# Substitutions at an antibody interface with a phosphopantetheine-binding protein

The surface covered by this antibody Fv is a largely helical patch on a phosphopantetheine-binding protein from Streptomycetaceae. Exposed leucine, methionine and phenylalanine side chains lie there among a serine, a glutamate and several arginines. All structures and binding effects described here are computational predictions rather than measurements.

Target sequence: MTDTPTPAPAPTTGPAPTGVSTELRTAVAAAIGTEPTAIAPDDNLVHLGLGSLEMMRLATRWRRDGRPVSFRTLAADPTLTAWQRHLDTLTPAPAPGQEPA

Starting design: VH: EVQLVESGGGLVQPGGSLRLSCVASGLTSGDYFLSWVRQAPGKGLEWVSAIHVDIDYPYYSDSVKGRFTISRDSSMNTLYLQMDSLRVEDTAVYFCARLQYYDNDPSDTISVAFDYWGQGTLVTVSS VL: QSVVTQPPSVSAAPGQKVTISCSGGSFTVGRYGVSWYQQLPGTAPKLLIYDNNKRPSGIPDRFSGSKSGTSATLDITGLQTGDEADYYCGTPGRGDPLNVFGGGTKLTVL

Backbone model:
């Protein structure tokens, strides 16, 4: 046993088995004006009140943060599940265990 | 600097088609749209269509959706408006304009503004 | 029936002040920034104000904008005969429209 404290499990960089991160859920909920827990992973975000300009704002902010999202992909399938999958292909930040096999 | 020059206006019968062009120069990359705004004789301004230059995604007003198609040829710095199934109420001066996007992070405020305009091209739909 | 409304006309004498209103709702003027445009007779519009109260380079400070709630205003002070024009406000619409214009206000300098 090392002299260091027992390491806590590495912070997970991915969400639980649903695949939807707290970051994404929180950002979309704020854009709609609702609570993150009110959005099911496969809910149609447009039907929940996400407008074209709010979607553009999210895409623009992600691009400024170095995540070059495809707006066509976001618009084609406006669900948290689909958006998280797309974002996962773009996230550059290195994190342990980020991409489980 | 930024210049927008429209062409392609003219006289056309109802049900006809016309293609407008706008040659753009002095534009840089960024978060903006190229857009068409029209003004019927003696009337106010009406936004018609826009396309985001980096995403290449089109937007349309309800009044033209399904009849007009906006597109770009970035290699020639040219914006197009294909107008099909033209109606008398489409008679207007059509302006090409840049629609600049502003996101006031961290505030909730989004805004847009038409900061550059062409001189317009007249479309007359008449029998 | 415009989502965003303006008075059809205003007038004042040279040197005076006018205020032009732009009234919308909670999903237009109340949610998004407002822009203002001047259209001199026979010309293309010109941007006067963006993002509620900001002036592009070259616009004199006698043009100013503000917003409160669902209403925005354009103030023009020190009126000149060259200010006779149509004035439009614009703001995003809810959902699909990237911009909706008010109906326009004709300014007459008497």
């Amino acid at each position: 046993m090392t002299d260091t404290p027992t390491p806590a499990p590495a912070p997970t960089t991915g969400p639980a088995p649903t695949g939807v991160s707290t970051e994404l859920r929180t950002a979309v909920a704020a854009a709609i004006g609702t609570e993150p827990t009110a959005i099911a992973p496969d809910d149609n975000l447009v039907h929940l009140g996400l407008g074209s300009l709010e979607m553009m704002r999210l895409a623009t902010r992600w691009r400024r943060d170095g995540r070059p999202v495809s707006f066509r992909t976001l618009a084609a399938d406006p669900t948290l599940t689909a958006w998280q999958r797309h974002l996962d292909t773009l996230t550059p930040a290195p994190a342990p265990g980020q991409e489980p096999a | 600097e930024v210049q927008l020059v429209e062409s392609g206006g003219g006289l056309v019968q109802p049900g006809g088609s016309l293609r407008l062009s706008c040659v753009a120069s002095g534009l840089t990359s960024g978060d903006y749209f190229l857009s068409w705004v029209r003004q019927a004789p003696g009337k106010g301004l009406e936004w018609v269509s826009a396309i985001h230059v980096d995403i290449d995604y089109p937007y349309y007003s309800d009044s033209v959706k399904g009849r007009f198609t906006i597109s770009r040829d970035s290699s020639m710095n040219t914006l197009y408006l294909q107008m099909d199934s033209l109606r008398v109420e489409d008679t207007a001066v059509y302006f090409c304009a840049r629609l600049q996007y502003y996101d006031n992070d961290p505030s909730d405020t989004i805004s847009v503004a038409f900061d550059y305009w062409g001189q317009g091209t007249l479309v007359t739909v008449s029998s | 029936q415009s989502v965003v409304t303006q008075p059809p006309s205003v007038s004042a004498a040279p040197g005076q002040k006018v205020t032009i209103s732009c009234s919308g709702g909670s999903f237009t003027v109340g949610r998004y920034g407002v822009s203002w445009y001047q259209q001199l007779p026979g010309t293309a519009p010109k941007l006067l104000i963006y993002d509620n109260n900001k002036r592009p380079s070259g616009i004199p400070d006698r043009f100013s904008g503000s917003k409160s709630g669902t209403s925005a205003t354009l103030d023009i002070t020190g009126l000149q005969t060259g200010d006779e024009a149509d004035y439009y406000c614009g703001t995003p619409g809810r959902g699909d429209p990237l911009n909706v214009f008010g109906g326009g206000t004709k300014l007459t300098v008497l």

Numbering is sequential along each chain. Antibody residues carry the prefix VH or VL, and unprefixed residues belong to the target. Each step is made on the best design so far and compared with it.

## 1. CDR-H2, CDR-H3 and CDR-L3

Per the model, binding after VH Y57L + VH I110D + VL P92L falls far below that of the starting design, which is retained. Beforehand, VH Y57 rests against F71, R72 and A75, VH I110 against L53 and R57, and VL P92 against L53. The variant cannot be placed reliably, so its contacts are unknown. A carboxylate beside the nonpolar L53 is a plausible cost, although the substitutions cannot be separated.

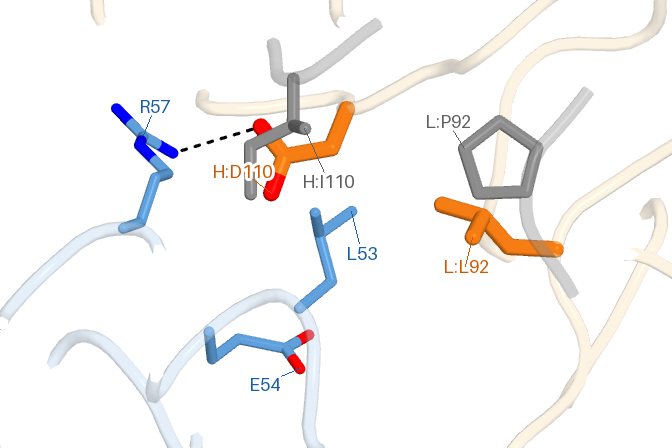
VH I110D and VL P92L are shown with L53, E54 and R57, with old side chains in gray, new ones in orange and target residues in blue. Dashes in these pictures mark polar contacts in a single prediction; the description keeps to bonds found in a majority of the models.

## 2. CDR-H2, CDR-L1 and CDR-L3

VH I55E + VL Y32D + VL L98M is predicted to disfavor binding and is discarded. VH E55 keeps the isoleucine's contact with F71 and hydrogen-bonds to F71 and R72, but leaves M56 and R63. VL D32 trades a hydrogen bond to E54 for a salt bridge with R57, while VL M98 stays against L53. The new polar interactions may not repay the cost of desolvating two carboxylates.

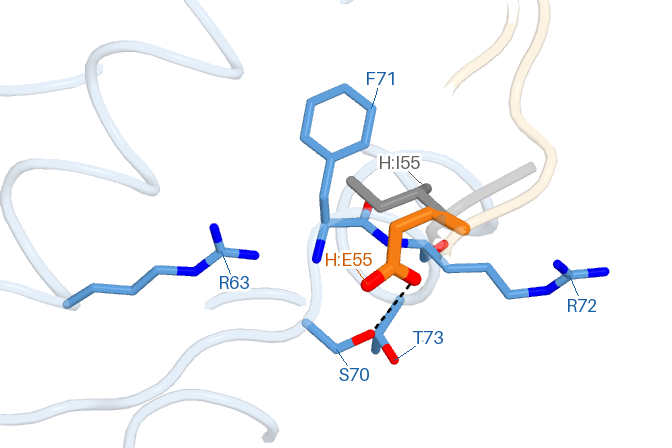
VH I55E is shown with R63, F71 and R72, the old binder laid onto the new pose.

## 3. CDR-H3 and CDR-L3

VH D108N + VL G95H + VL P97D appears favorable to modeled binding and is carried forward. VH N108 preserves a backbone hydrogen bond to R57 and adds hydrogen bonds to R57 and R61, suggesting that a neutral amide suits these arginines. VL H95 keeps the glycine's backbone-to-backbone bond with S52, though another bond to that serine lapses. VL position 97 has no stable contact before or after.

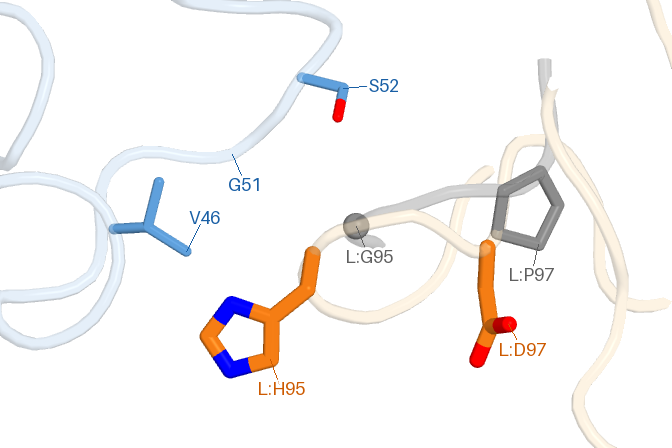
VL G95H and VL P97D are shown with V46, G51 and S52.

## 4. CDR-L1 and CDR-L3

In the computed complex, the VL R31L + VL P92L + VL L98Y variant binds far less favorably than the best design so far and is dropped. Leucine cannot reproduce the salt bridge from VL R31 to E54, and larger residues may crowd L53, which VL P92 and VL L98 both touch. Without a trustworthy structure for the variant, these explanations remain conjectural.

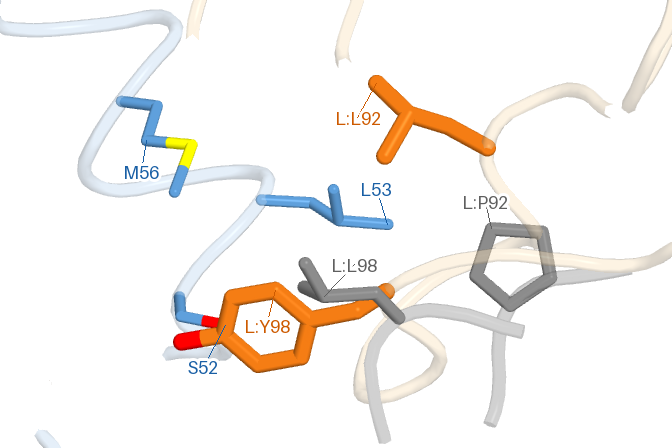
VL L98Y and VL P92L are shown with S52, L53 and M56.

## 5. CDR-H1 and CDR-H2

When VH D31M + VH H52R + VH Y59H is modeled, the complex is stabilized, and this becomes the best design so far. Where VH D31 only grazes T60, methionine lies against both M56 and T60. VH R52 maintains the histidine's contact with M56, whereas VH H59 loosens from S52 and brushes F71. VL R31 also gains a hydrogen bond to the I32 backbone. Fuller burial of M56 may contribute, but no substitution is tested alone.

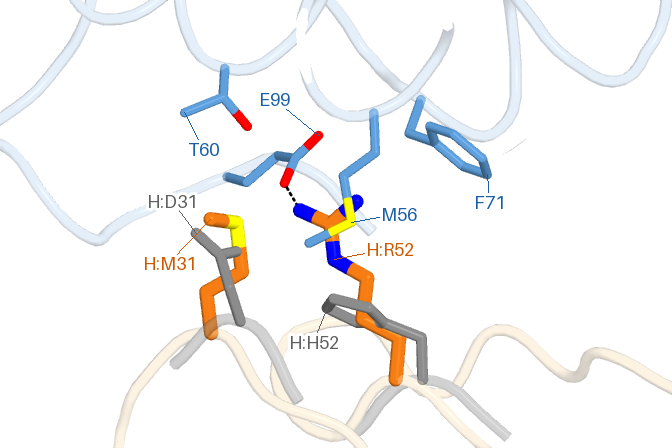
VH D31M and VH H52R are shown with M56, T60 and F71.

## 6. CDR-H1 and CDR-H3

The binder with VH F33V + VH D105W + VH N108F is a much weaker predicted hit and is set aside. VH V33 no longer reaches L53 or M56. VH W105 leans on R61 in place of a salt bridge, and VH F108 meets A30, A31 and R57 but forfeits side-chain hydrogen bonds to R57 and R61. Added aromatic surface apparently cannot offset the lost polar bonds and thinner cover over M56, which VH M31 also leaves.

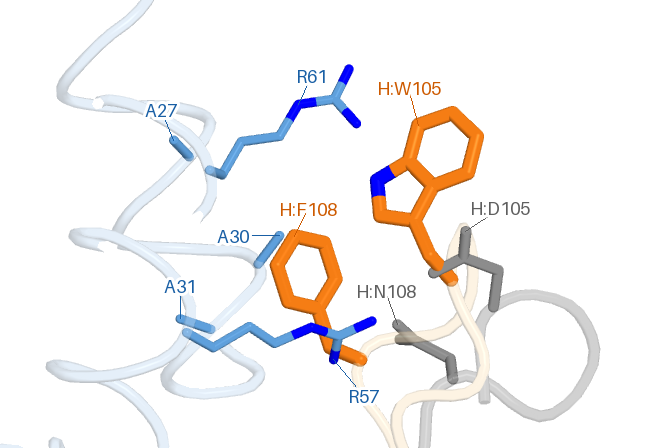
VH N108F and VH D105W are shown with A30, A31, R57 and R61, the old binder laid onto the new pose.

## 7. CDR-H2 and CDR-L1

Predicted binding after VH D54N + VH I55K + VL Y32M moves sharply downward, and the set is not kept. VH position 54 makes no lasting contact in either form, and VL M32, like the tyrosine, touches E54. VH K55 retains a backbone bond to R72 but loses the packing against F71, while VH D56 loses its bond to R72. A more positive loop probably suits the neighborhood of this arginine poorly.

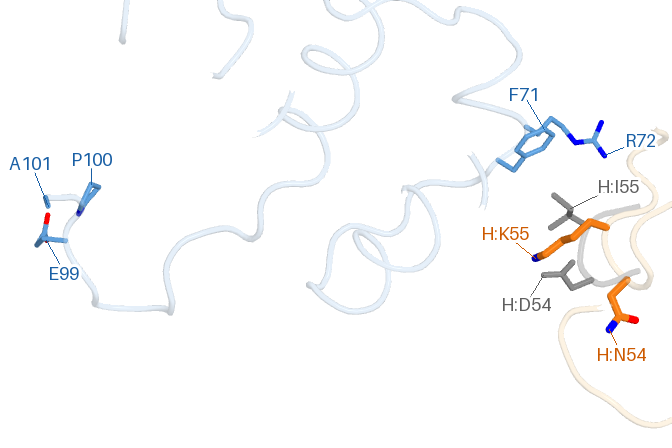
VH I55K and VH D54N are shown with F71, R72 and E99.

## 8. CDR-H3 and CDR-L1

VH Y101F + VL Y32W strongly disfavors binding in the model and is discarded. VH F101 still contacts L53 and M56, and VL W32 adds L53 to its contact with E54, so local packing does not explain the decline. Hydrogen bonds to R72, I32 and S52 disappear elsewhere, perhaps reflecting a small shift across the interface.

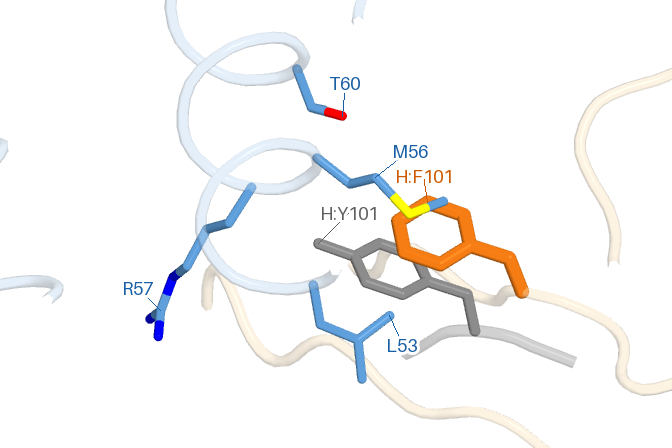
VH Y101F is shown with L53, M56, R57 and T60.

## 9. CDR-H2 and CDR-L1

Placed in the best design so far, VH Y57N + VL R31Q + VL Y32G seems highly unfavorable to predicted binding and is not adopted. VH N57 abandons F71, R72 and A75 and only skims V46 and S52. VL Q31 and VL G32 lose their predecessors' contacts with I32 and E54. The antibody sits differently on the target, suggesting that the removed side chains together help orient it.

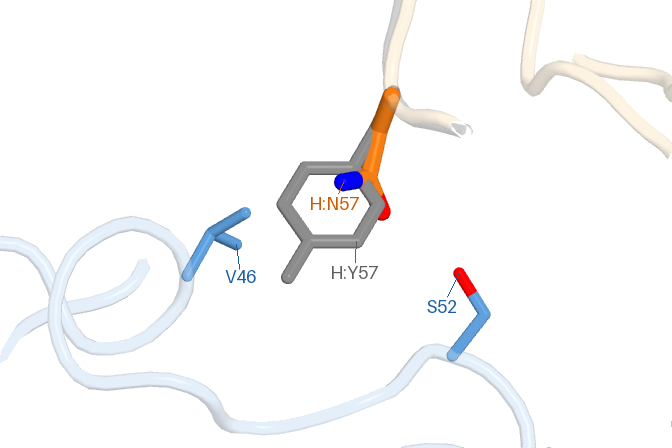
VH Y57N is shown with V46 and S52, the old binder laid onto the new pose.

## 10. CDR-H2 and CDR-L3

The VH R52N + VH H59Y + VL R94S variant is computed to bind much less favorably and is dropped. The shorter VH N52 scarcely reaches M56, and VL S94 loses a marginal contact with G49. VH Y59 regains its packing against S52, but hydrogen bonds from VH I55 to R72 and from VL R31 to I32 vanish. Uncovering M56 may account for part of the loss.

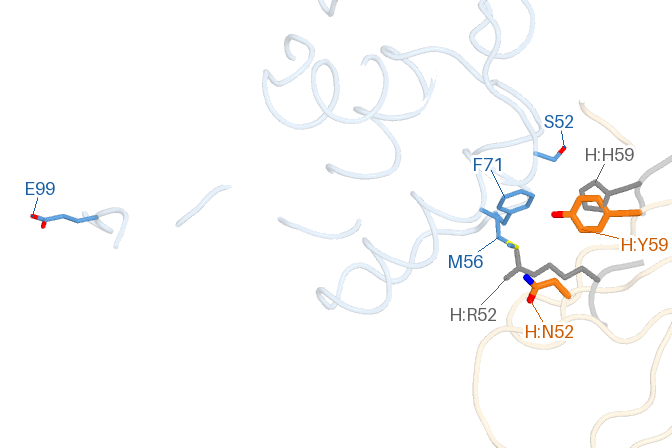
VH H59Y and VH R52N are shown with S52, M56 and F71.

## 11. CDR-H3

Modeling VH Q100L + VH D105E stabilizes the complex, and both substitutions are carried forward. The longer glutamate moves the salt bridge of VH position 105 from R61 to R64, while VH D103 still pairs with R61. VH Y101 gains contact with R57, although some interactions lapse, including a salt bridge from VH D103 to R57. Reaching another arginine may help, but VH L100, which like the glutamine has no persistent target contact, could act through loop shape.

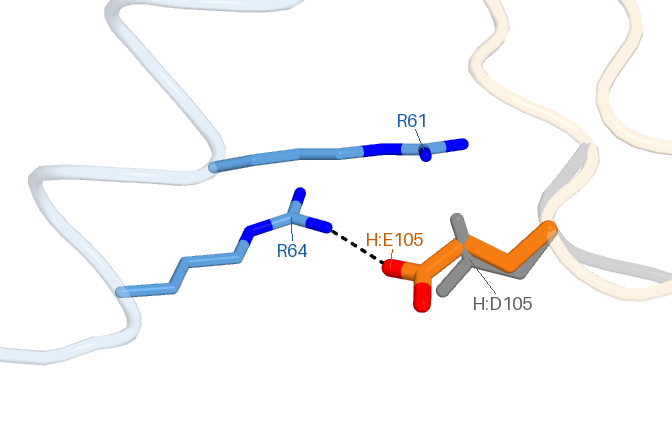
VH D105E is shown with R61 and R64.

## 12. CDR-H3

With VH D103K + VH E105Q, the binder is expected to be far weaker than the best design so far, which stands. The substitutions remove the carboxylates paired with R61 and R64 and introduce a positive charge where VH D103 meets R57 and R61. Repulsion and lost salt bridges are likely causes, though the model finds no dependable arrangement for this complex.

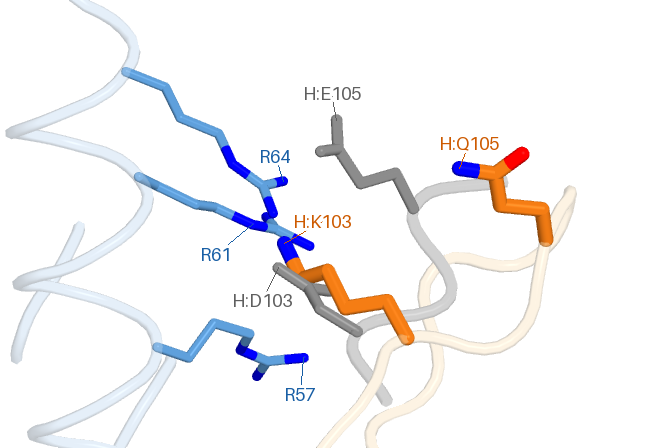
VH D103K and VH E105Q are shown with R57, R61 and R64, the variant laid onto the earlier design's pose.

## 13. CDR-H2 and CDR-L3

According to the model, VH I55L + VH D56N + VL L98I moves binding downward, so it is discarded. VH L55 keeps F71 and adds M56 and R63, but loses its backbone bond to R72. VH N56 and VL I98 preserve their contacts with R72 and L53. Elsewhere, VH M31 and VH Y101 withdraw from M56 as VH H59 approaches it, a rearrangement that may cost more than it gains.

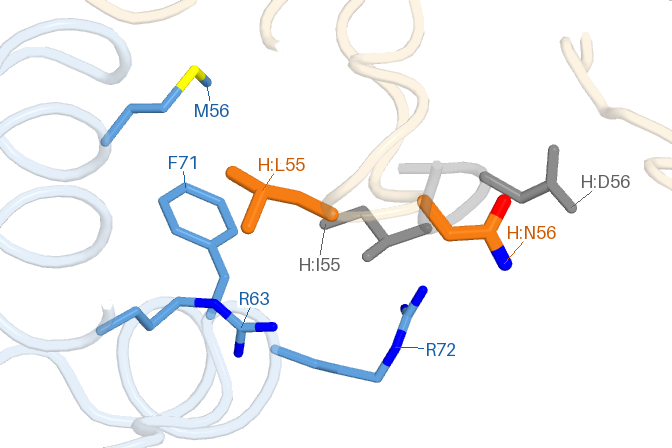
VH I55L and VH D56N are shown with M56, R63, F71 and R72.

## 14. CDR-H2 and CDR-H3

VH D56Y + VH N108D is computed to disfavor binding and is not kept. VH Y56 retains the backbone bond to R72, and VH D108 keeps its own to R57 while forming salt bridges with R57 and R61. These contacts do not explain the decline. A preference for asparagine at VH position 108 would agree with step 3, but neither step isolates it.

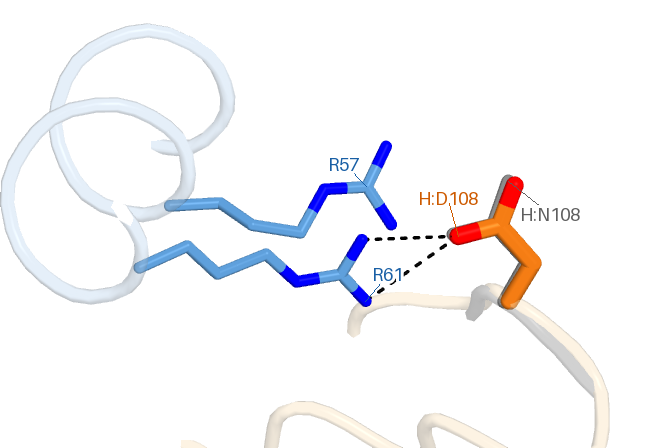
VH N108D is shown with R57 and R61.

## 15. CDR-H2

VH R52N + VH Y57W + VH H59R appears very unfavorable to modeled binding and is set aside. VH N52 again has little hold on M56. VH W57 keeps F71 but exchanges R72 and A75 for S52, M55 and M56, while VH R59 turns a glancing contact with S52 into a hydrogen bond. VH I55 and VH D56 lose their backbone bonds to R72, so the loop seems to have slipped from an anchor.

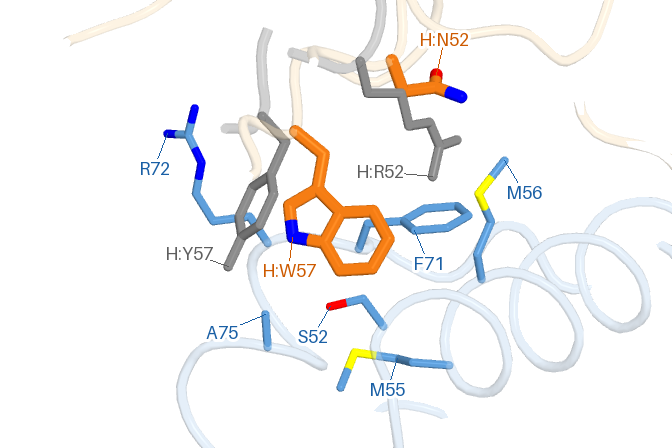
VH Y57W and VH R52N are shown with S52, M55, M56, F71, R72 and A75.

## 16. CDR-H2 and CDR-H3

In the predicted complex, the VH Y57F + VH Y101N variant binds less favorably and is dropped. VH F57 reproduces the tyrosine's contacts with F71, R72 and A75. VH N101 only brushes L53, where the ring spans L53, M56 and R57, and VH M31 also leaves M56. Losing that ring is the likelier cause, though it is not tested alone.

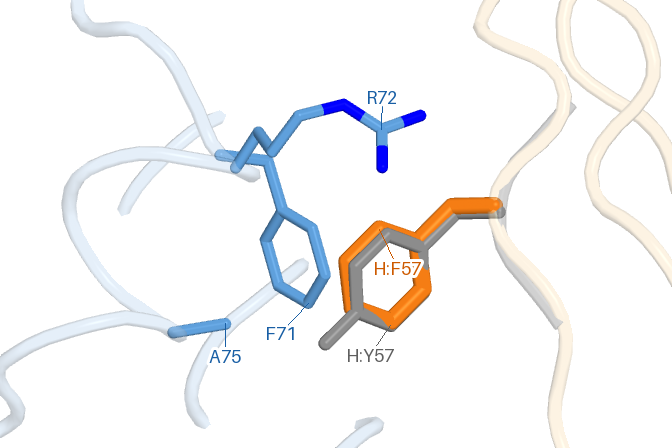
VH Y57F is shown with F71, R72 and A75.

## The resulting design and the target's preferences

The best design overall arises in step 11 and includes the substitutions of steps 3 and 5. It is predicted to bind far better than the start, with a confidently modeled interface.

Final design: VH: EVQLVESGGGLVQPGGSLRLSCVASGLTSGMYFLSWVRQAPGKGLEWVSAIRVDIDYPHYSDSVKGRFTISRDSSMNTLYLQMDSLRVEDTAVYFCARLLYYDNEPSNTISVAFDYWGQGTLVTVSS VL: QSVVTQPPSVSAAPGQKVTISCSGGSFTVGRYGVSWYQQLPGTAPKLLIYDNNKRPSGIPDRFSGSKSGTSATLDITGLQTGDEADYYCGTPGRHDDLNVFGGGTKLTVL

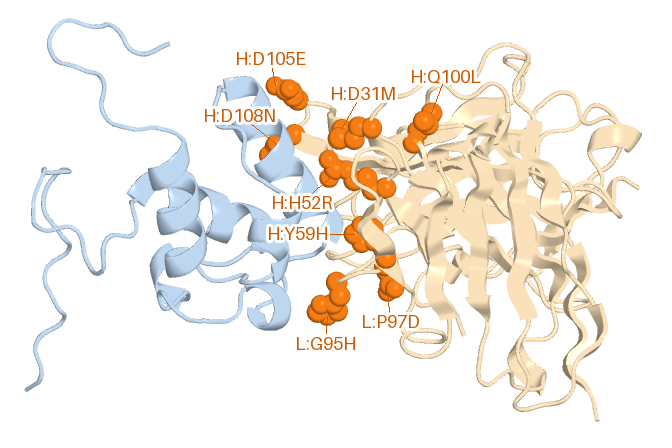
The final complex is shown with the target in pale blue, the binder in pale orange and side chains that differ from the start as orange spheres.

The predictions favor broad cover of the target's hydrophobic residues. M56 is enclosed by long or aromatic side chains at VH M31, VH F33, VH R52 and VH Y101, and L53 by VH Y101 and the aliphatic VH I110, VL P92 and VL L98. F71 is met by the branched VH I55 and the ring of VH Y57, with the CDR-H2 backbone bonded to R72.

Around this core, they favor acids at VH D103 and VH E105 for R61 and R64, and probably an amide at VH N108. VL R31 and VL Y32 supply polar partners for E54, as VL H95 and VL D96 do for S52.

Because every step combines substitutions, individual preferences remain inferences. The predictions nevertheless argue against positive charge facing the arginines, charged residues at VH positions 55 and 110, shorter side chains around M56, added bulk beside L53, and replacement of VL Y32.